# Fitting a Minibinder to a Nudix Hydrolase Domain

A glutamate projects from a target helix, surrounded by other acidic side chains, with tryptophans elsewhere in the site. The target is a Nudix hydrolase domain-containing protein from Actinomycetota.

Target sequence: MPGSGDGWITLASGRVMWGRYGAAGLLLCHRDDKATDRVLLARRAHWVHGGNGLWSVPGGAIDAEESPVEAALREFDEEIGAVPPGWRLAGIHEVVVEPGVWSYHTCCAFVDERPHYDATLSLENDEAQWWTIDELTDLPLFGPFEDALPDLLRILTAER

Starting binder: NDDDDKKKKKFKRVLRKIVKVLLFPEYFMSKISPEKLKKTKEFRKEIESYNSDTNTEDLVKKTKKFFEEN

A model of the two together, with the target as the first chain:
């Protein structure tokens, strides 16, 4: 009946994950005229469980019958703001935590502008900001995002 | 009609988001602070009592204030 993906699921390993159908996030990238890439990250709110205060890709639980891209766009709109028109998908990175049960999807997309995003009304994030790839090495990154970063960068650099 | 449906969908999504952020401390605080767990559960019940005519921005602000105070 309800199509919500909200809820805890316990994996065979005993790990507890949020999202009955997995989770998805949107990694926006802007490439300027000098070929400098900047990505939009959000700092996890101090009250969230797991990685509070760390920078990551904004995202959340996938709802029933929702594609990972649809979920990523919806969560971004709910928490961060409007995705610039003309965005284009560069690729989707999937971390399969338990096959057929739970995966995390990072949807990588390019945009032609870098709006300022005000996270004042975000419940899950305390702020949002654009960072160059070089600047990421100085940020306290959410572990799963940090672990995925080499693969995410491959997706972004493959985009011409 | 369509406007009422959009308002109900937005209210439901905001409510789901509020409940989601409250469930993390409910889970975590069961191991640390029974008093904070009780306050969080009481707040969640209050939030869940609102209907779709409620201003969703006010609910978000009320929730953030709860976290600042607790």
């Amino acid at each position: 009946m309800p199509g919500s993906g909200d809820g805890w699921i316990t994996l065979a390993s005993g790990r507890v994950m949020w999202g009955r159908y997995g989770a998805a996030g949107l990694l926006l990238c802007h490439r300027d005229d000098k070929a400098t890439d900047r990505v939009l990250l959000a700092r996890r709110a101090h009250w969230v469980h797991g990685g509070n205060g760390l920078w990551s890709v904004p995202g959340g639980a996938i709802d029933a019958e929702e594609s990972p891209v649809e979920a990523a766009l919806r969560e971004f709109d709910e928490e961060i703001g409007a995705v610039p028109p003309g965005w284009r998908l560069a690729g989707i990175h999937e971390v399969v935590v338990e096959p057929g049960v739970w995966s995390y999807h990072t949807c990588c997309a390019f945009v032609d502008e870098r709006p300022h995003y005000d996270a004042t009304l975000s419940l899950e994030n305390d702020e949002a900001q654009w960072w160059t790839i070089d600047e990421l090495t100085d940020l306290p990154l959410f572990g799963p995002f940090e672990d995925a970063l080499p693969d995410l960068l491959r997706i972004l650099t493959a985009e011409r | 009609n369509d406007d009422d449906d959009k308002k109900k969908k937005k209210f439901k999504r905001v409510l789901r988001k509020i409940v989601k952020v409250l469930l993390f401390p409910e889970y975590f605080m069961s191991k640390i602070s029974p008093e904070k767990l009780k306050k969080t559960k009481e707040f969640r019940k209050e939030i869940e009592s609102y209907n779709s005519d409620t201003n969703t921005e006010d609910l978000v602000k009320k929730t953030k204030k709860f976290f600042e105070e607790n």

That glutamate is the target's Glu78. The 70-residue binder meets the site with its first and third helices. Every structure here is a computer prediction, and every outcome is calculated from its interface, not measured. Each round makes replacements in the template, the best binder so far.

## 1. Positions 13, 17 and 24

What follows from isoleucine in place of Arg13, arginine in place of Lys17 and isoleucine in place of Phe24, all in the first helix?

Result: Predicted affinity is higher, and this becomes the template. Ile13 gives up salt bridges but rests against target Glu78, removing a positive charge near target Arg74. Arg17 keeps lysine's salt bridges to target Glu75, Glu78, Glu79 and Glu124. Position 24 moves from target His49 to Trp18 as the pose shifts. No single replacement can claim the credit.

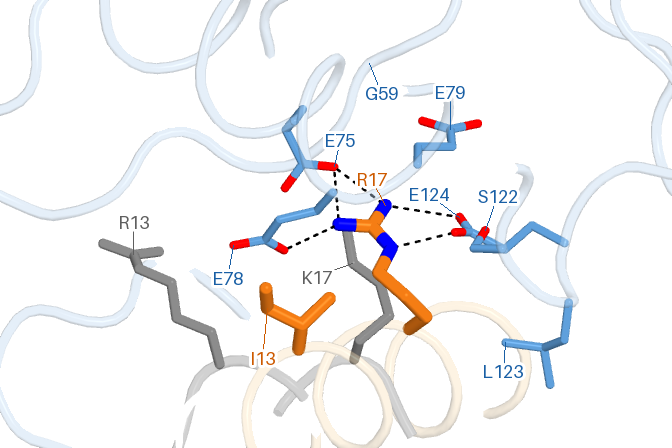
Arginine for Lys17 and isoleucine for Arg13 near target Glu75, Glu78, Glu79 and Glu124, with old side chains gray, new ones orange and target residues blue. These views use one predicted model apiece and draw its polar contacts as dashes; some don't hold up in repeat predictions, and the text doesn't count them.

## 2. Position 16

What does aspartate in place of Arg16 do?

Result: It is predicted to impair binding severely, leaving no reliable pose. Arginine pairs with target Asp63 and Glu78, which would probably repel aspartate.

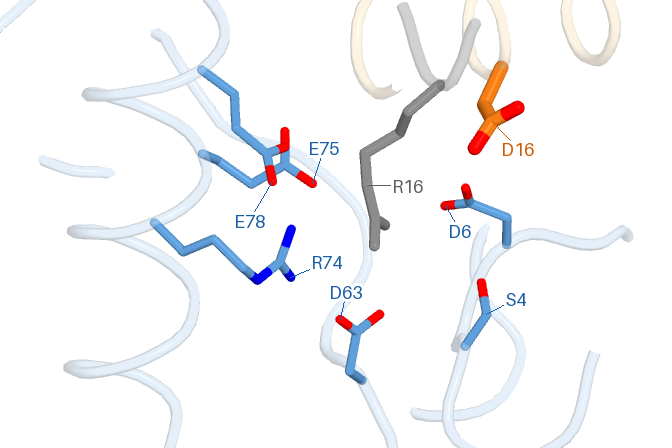
Aspartate for Arg16, with target Asp63, Arg74 and Glu78.

## 3. Position 21

Does isoleucine in place of Val21 matter?

Result: Predicted affinity is essentially unchanged, so valine stays. Isoleucine adds target Trp47 and Leu123 to its contacts with Val48 and Glu124, but the pose shifts and binder Arg16 loses its salt bridge to target Glu78. The changes may cancel.

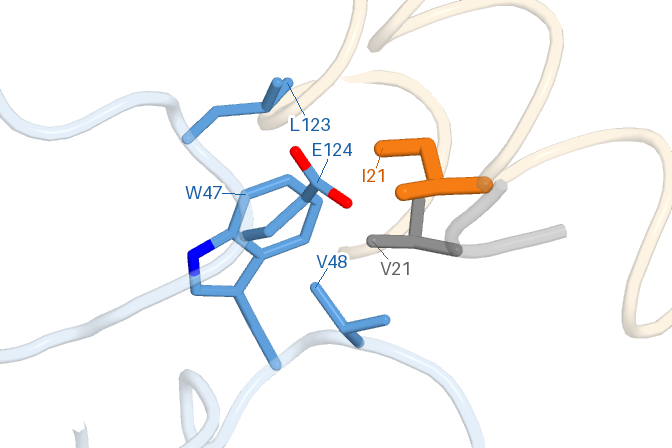
Isoleucine for Val21, with target Trp47, Val48, Leu123 and Glu124.

## 4. Position 27

How does glutamate in place of Tyr27 fare?

Result: A predicted gain makes it the template. Tyrosine lies against target Phe142 and Pro144, whereas glutamate touches Val16 in a shifted pose. Binder Thr63 also reaches target Leu123, but the contacts offer no clear explanation.

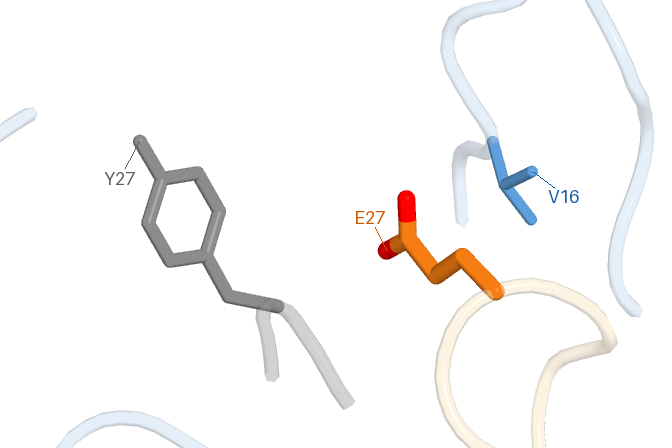
Glutamate for Tyr27 near target Val16, with the old binder overlaid on the new pose.

## 5. Positions 20 and 21

What about tyrosine in place of Lys20, with leucine in place of Val21?

Result: The predicted loss is large, with no dependable pose. Lysine forms a salt bridge with target Glu124, and valine touches Trp47. Losing the positive charge may be responsible, though neither replacement is tested alone.

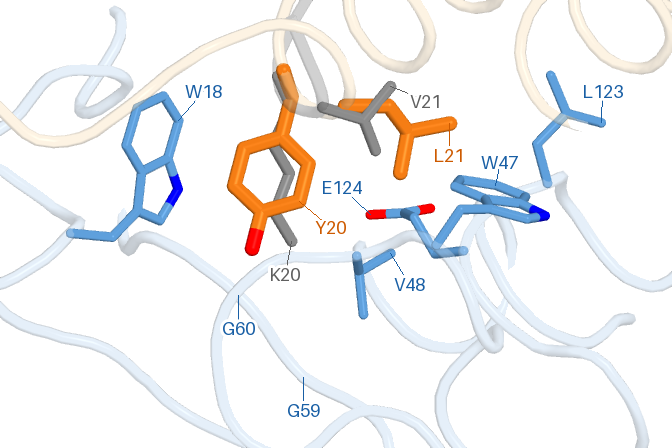
Tyrosine for Lys20 and leucine for Val21, with target Trp18, Trp47 and Glu124.

## 6. Position 67

In the third helix, what comes of leucine in place of Phe67?

Result: Predicted binding holds level, and phenylalanine stays. Both side chains lean on target Trp47, suggesting that this hydrophobic contact needs no aromatic ring from the binder.

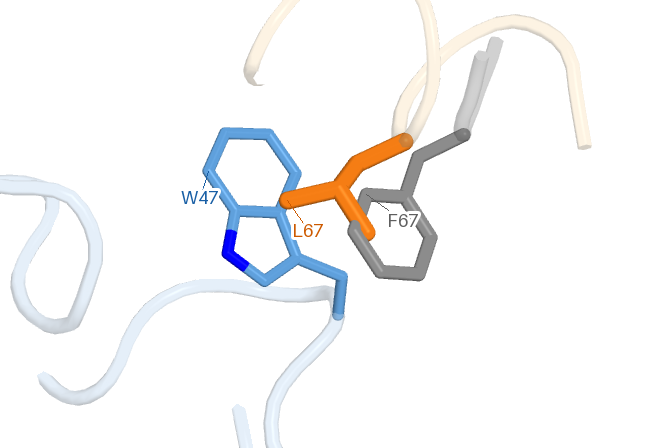
Leucine for Phe67 beside target Trp47.

## 7. Positions 23 and 25

What happens with tyrosine in place of Leu23 and aspartate in place of Pro25?

Result: The pair is predicted to improve binding and is carried forward. Tyrosine keeps leucine's contact with target Trp18. Position 25 trades contact with target Trp8 for a hydrogen bond to His49. Removing proline may also steady the helix, but the contributions cannot be separated.

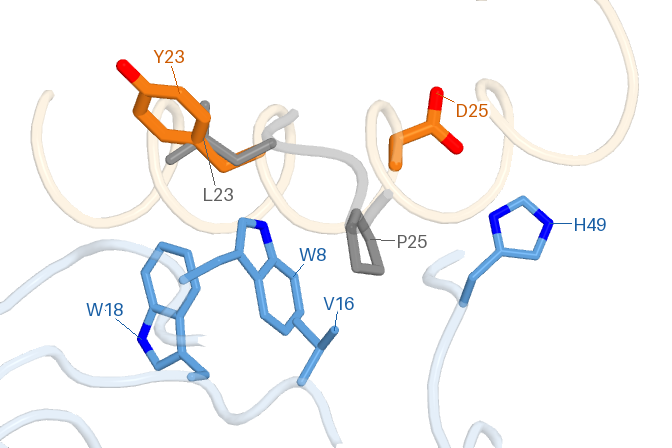
Tyrosine for Leu23 and aspartate for Pro25, with target Trp8, Trp18 and His49.

## 8. Positions 17 and 28

Where do leucine in place of Arg17 and arginine in place of Phe28 lead?

Result: Predicted affinity is far lower, and no convincing pose emerges. Leucine cannot reproduce Arg17's salt bridges to the target's glutamates, and the ring that lies against target His49 and Gly50 is gone. Either could matter.

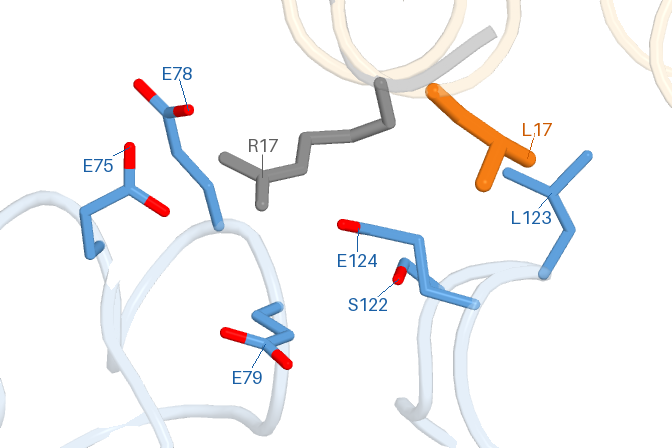
Leucine for Arg17 near target Glu75, Glu78, Glu79 and Glu124, with the variant overlaid on the earlier pose.

## 9. Position 68

What is the effect of asparagine in place of Glu68?

Result: There is no appreciable predicted change, and the template stands. Neither side chain, near the binder's end, makes lasting contact with the target.

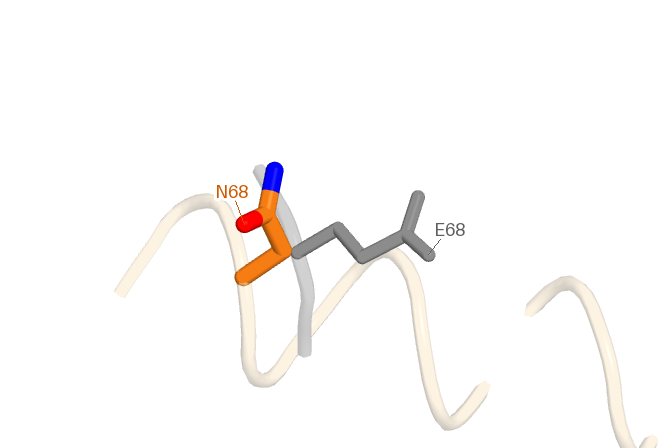
Asparagine for Glu68, with no target residue close enough to draw.

## 10. Position 27

What does tyrosine in place of Glu27, the reverse of round 4, bring?

Result: Predicted affinity is higher, so tyrosine is kept. Glutamate now touches target Trp8, while tyrosine covers both Trp8 and Val16, a plausible fit for a ring. Since each direction has brought a gain, the preference probably depends on the pose and on the intervening replacements at 23 and 25.

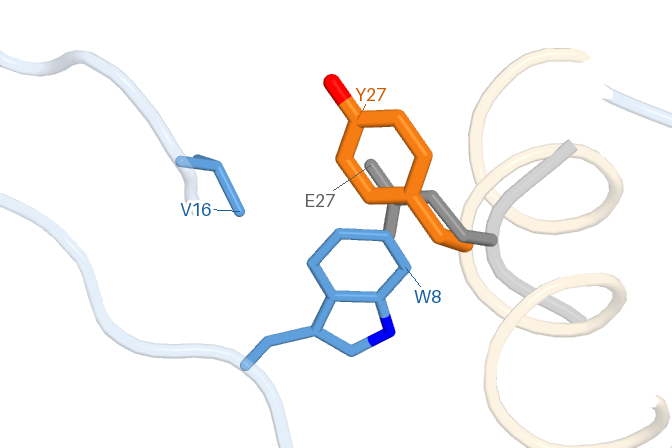
Tyrosine for Glu27, with target Trp8 and Val16.

## 11. Position 17

How does leucine in place of Arg17 do alone?

Result: It gives a large predicted loss and no trustworthy pose. Arginine pairs here with target Glu75, Glu78 and Glu124, which a hydrocarbon cannot do. This replacement could therefore be enough to explain round 8.

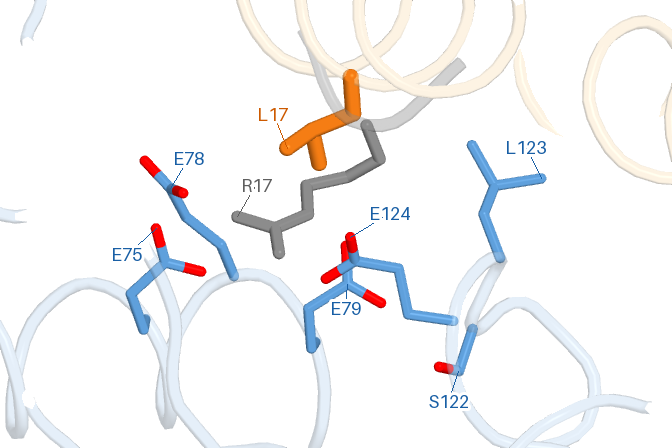
Leucine for Arg17, with target Glu75, Glu78 and Glu124.

## 12. Positions 16 and 17

What about glutamate in place of Arg16 and histidine in place of Arg17?

Result: Together they are predicted to impair binding greatly and are dropped. Position 16 loses its salt bridges to target Asp6 and Asp63 and finds no stable partner. Histidine hydrogen-bonds to target Glu78 and Glu124 but forms no salt bridges. Polarity alone seems a poor substitute for positive charge.

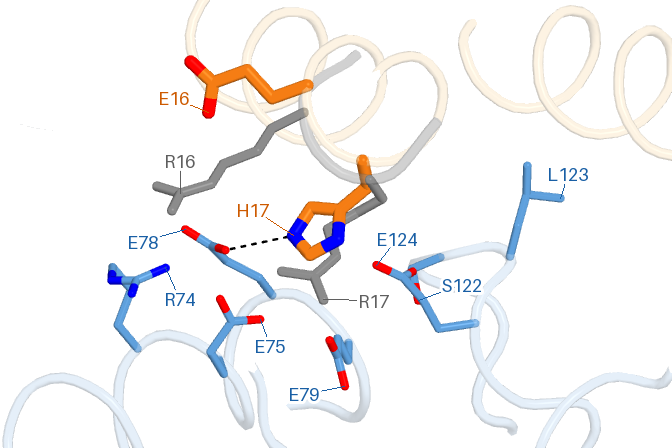
Glutamate for Arg16 and histidine for Arg17, with target Arg74, Glu78 and Glu124.

## 13. Position 68

What does asparagine in place of Glu68 do in the current template?

Result: Predicted affinity again stays about the same, and glutamate remains. The position still has no consistent partner on the target.

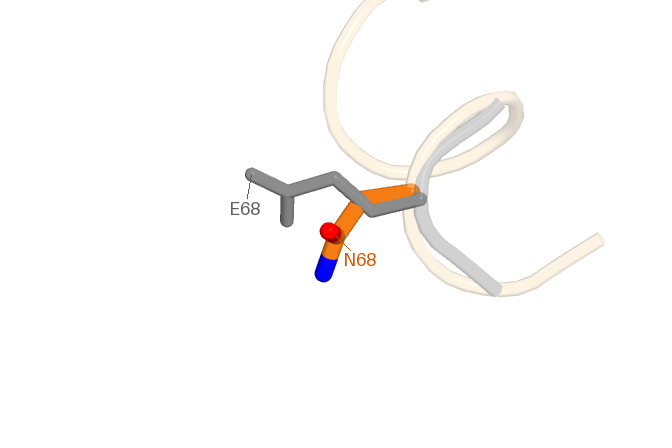
Asparagine for Glu68, with no target residue near enough to show.

## 14. Positions 21 and 23

What follows from leucine in place of Val21 and valine in place of Tyr23?

Result: This is a predicted gain and the new template. Leucine adds target Val48 and Glu124 to the old contacts with Trp47 and Leu123, plus a backbone hydrogen bond to target Arg44. Val23 gives up tyrosine's backbone hydrogen bond to target Trp8 but nestles against both Trp8 and Trp18. Credit belongs to the pair, though leucine's presence here points suspicion at Tyr20 in round 5.

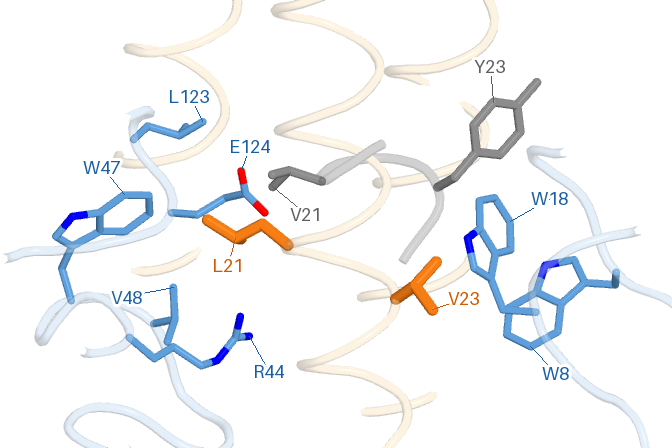
Leucine for Val21 and valine for Tyr23, with target Trp8, Trp18, Arg44, Trp47 and Leu123.

## 15. Position 23

How does phenylalanine in place of Val23 fare?

Result: Predicted affinity is much lower, so valine stays. Phenylalanine still touches target Trp18 but trades packing against Trp8 for a backbone hydrogen bond. Binder Arg16 and Arg17 also lose some packing against the target's glutamates. Earlier templates accommodate tyrosine here, so a ring may be a poor fit only in this arrangement.

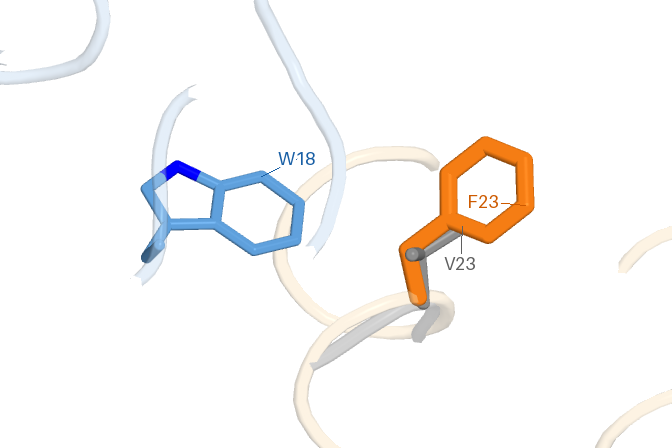
Phenylalanine for Val23 near target Trp18, with the old binder overlaid on the new pose.

## 16. Positions 28 and 44

What comes of methionine in place of Phe28, with lysine in place of the binder's Arg44 in its second helix?

Result: The pair is predicted to impair binding and is set aside. Phenylalanine spreads over target Gly50, Gly51, Leu54 and Phe142, whereas methionine reaches only His49. Lysine loses arginine's contact with target Trp8. Either loss of packing could contribute.

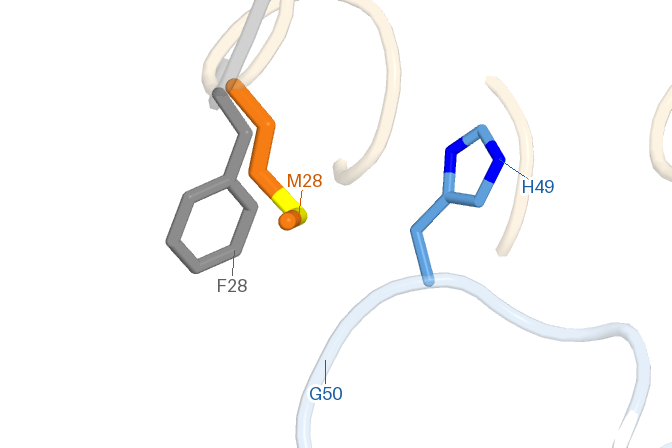
Methionine for Phe28 near target His49 and Gly50, with the old binder overlaid on the new pose.

## 17. Positions 24 and 63

What happens with aspartate in place of Ile24 and tryptophan in place of Thr63?

Result: Predicted affinity is far lower, with no credible pose, and the template stands. Ile24 rests on target Arg44, and Thr63 on target Trp47. Burying a charge at 24 or crowding the tryptophan with another could be responsible.

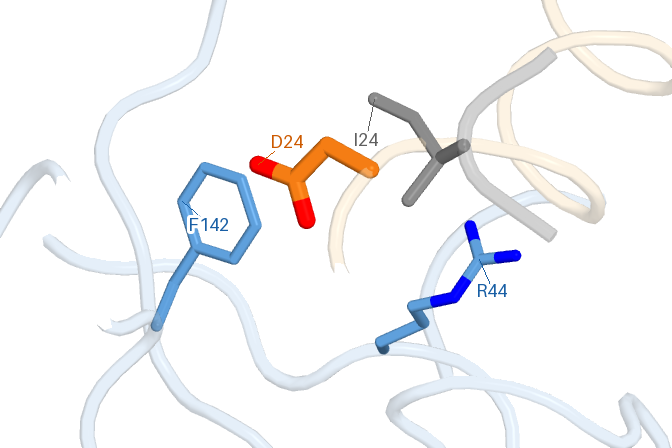
Aspartate for Ile24 near target Arg44 and Phe142, with the variant overlaid on the earlier pose.

## What this target wants

The best design is the template from round 14, with far higher predicted affinity than the start and a confidently modelled interface.

Final binder: NDDDDKKKKKFKIVLRRIVKLLVIDEYFMSKISPEKLKKTKEFRKEIESYNSDTNTEDLVKKTKKFFEEN

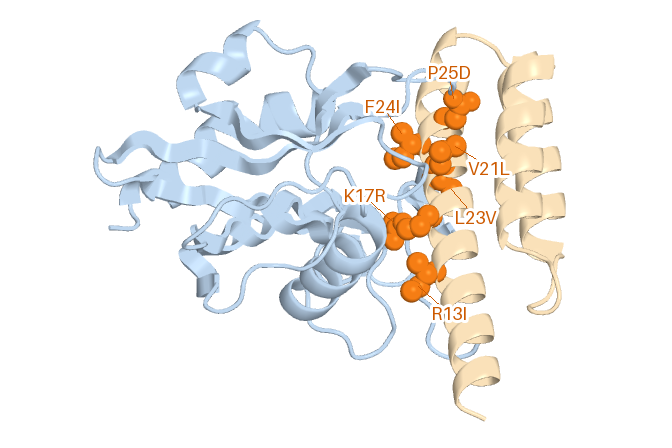
The final complex, with the target pale blue, the binder pale orange and side chains that differ from the start as orange spheres.

Above all, the predictions favor positive charge along the binder's first helix. Arg16 pairs with target Asp63 and Glu78, and Arg17 with Glu75, Glu78, Glu79 and Glu124. Lys20 joins them at Glu79 and Glu124, although its evidence is less direct.

Farther along, they favor hydrophobic side chains fitted to their neighbours: Leu21 against target Trp47, Val48 and Leu123, a compact Val23 against target Trp8 and Trp18, and Phe28 over target Gly50, Gly51, Leu54 and Phe142. Binder Asp25 adds a salt bridge to target Arg44. In the third helix, phenylalanine or leucine at 67 can cover target Trp47. Position 27 depends on context, and 68 matters little.

The predictions argue against an acid at 16, leucine at 17 and, in the final arrangement, phenylalanine at 23. Tyrosine at 20, methionine at 28, lysine at 44, aspartate at 24 and tryptophan at 63 also deserve caution, though each is seen only alongside another replacement.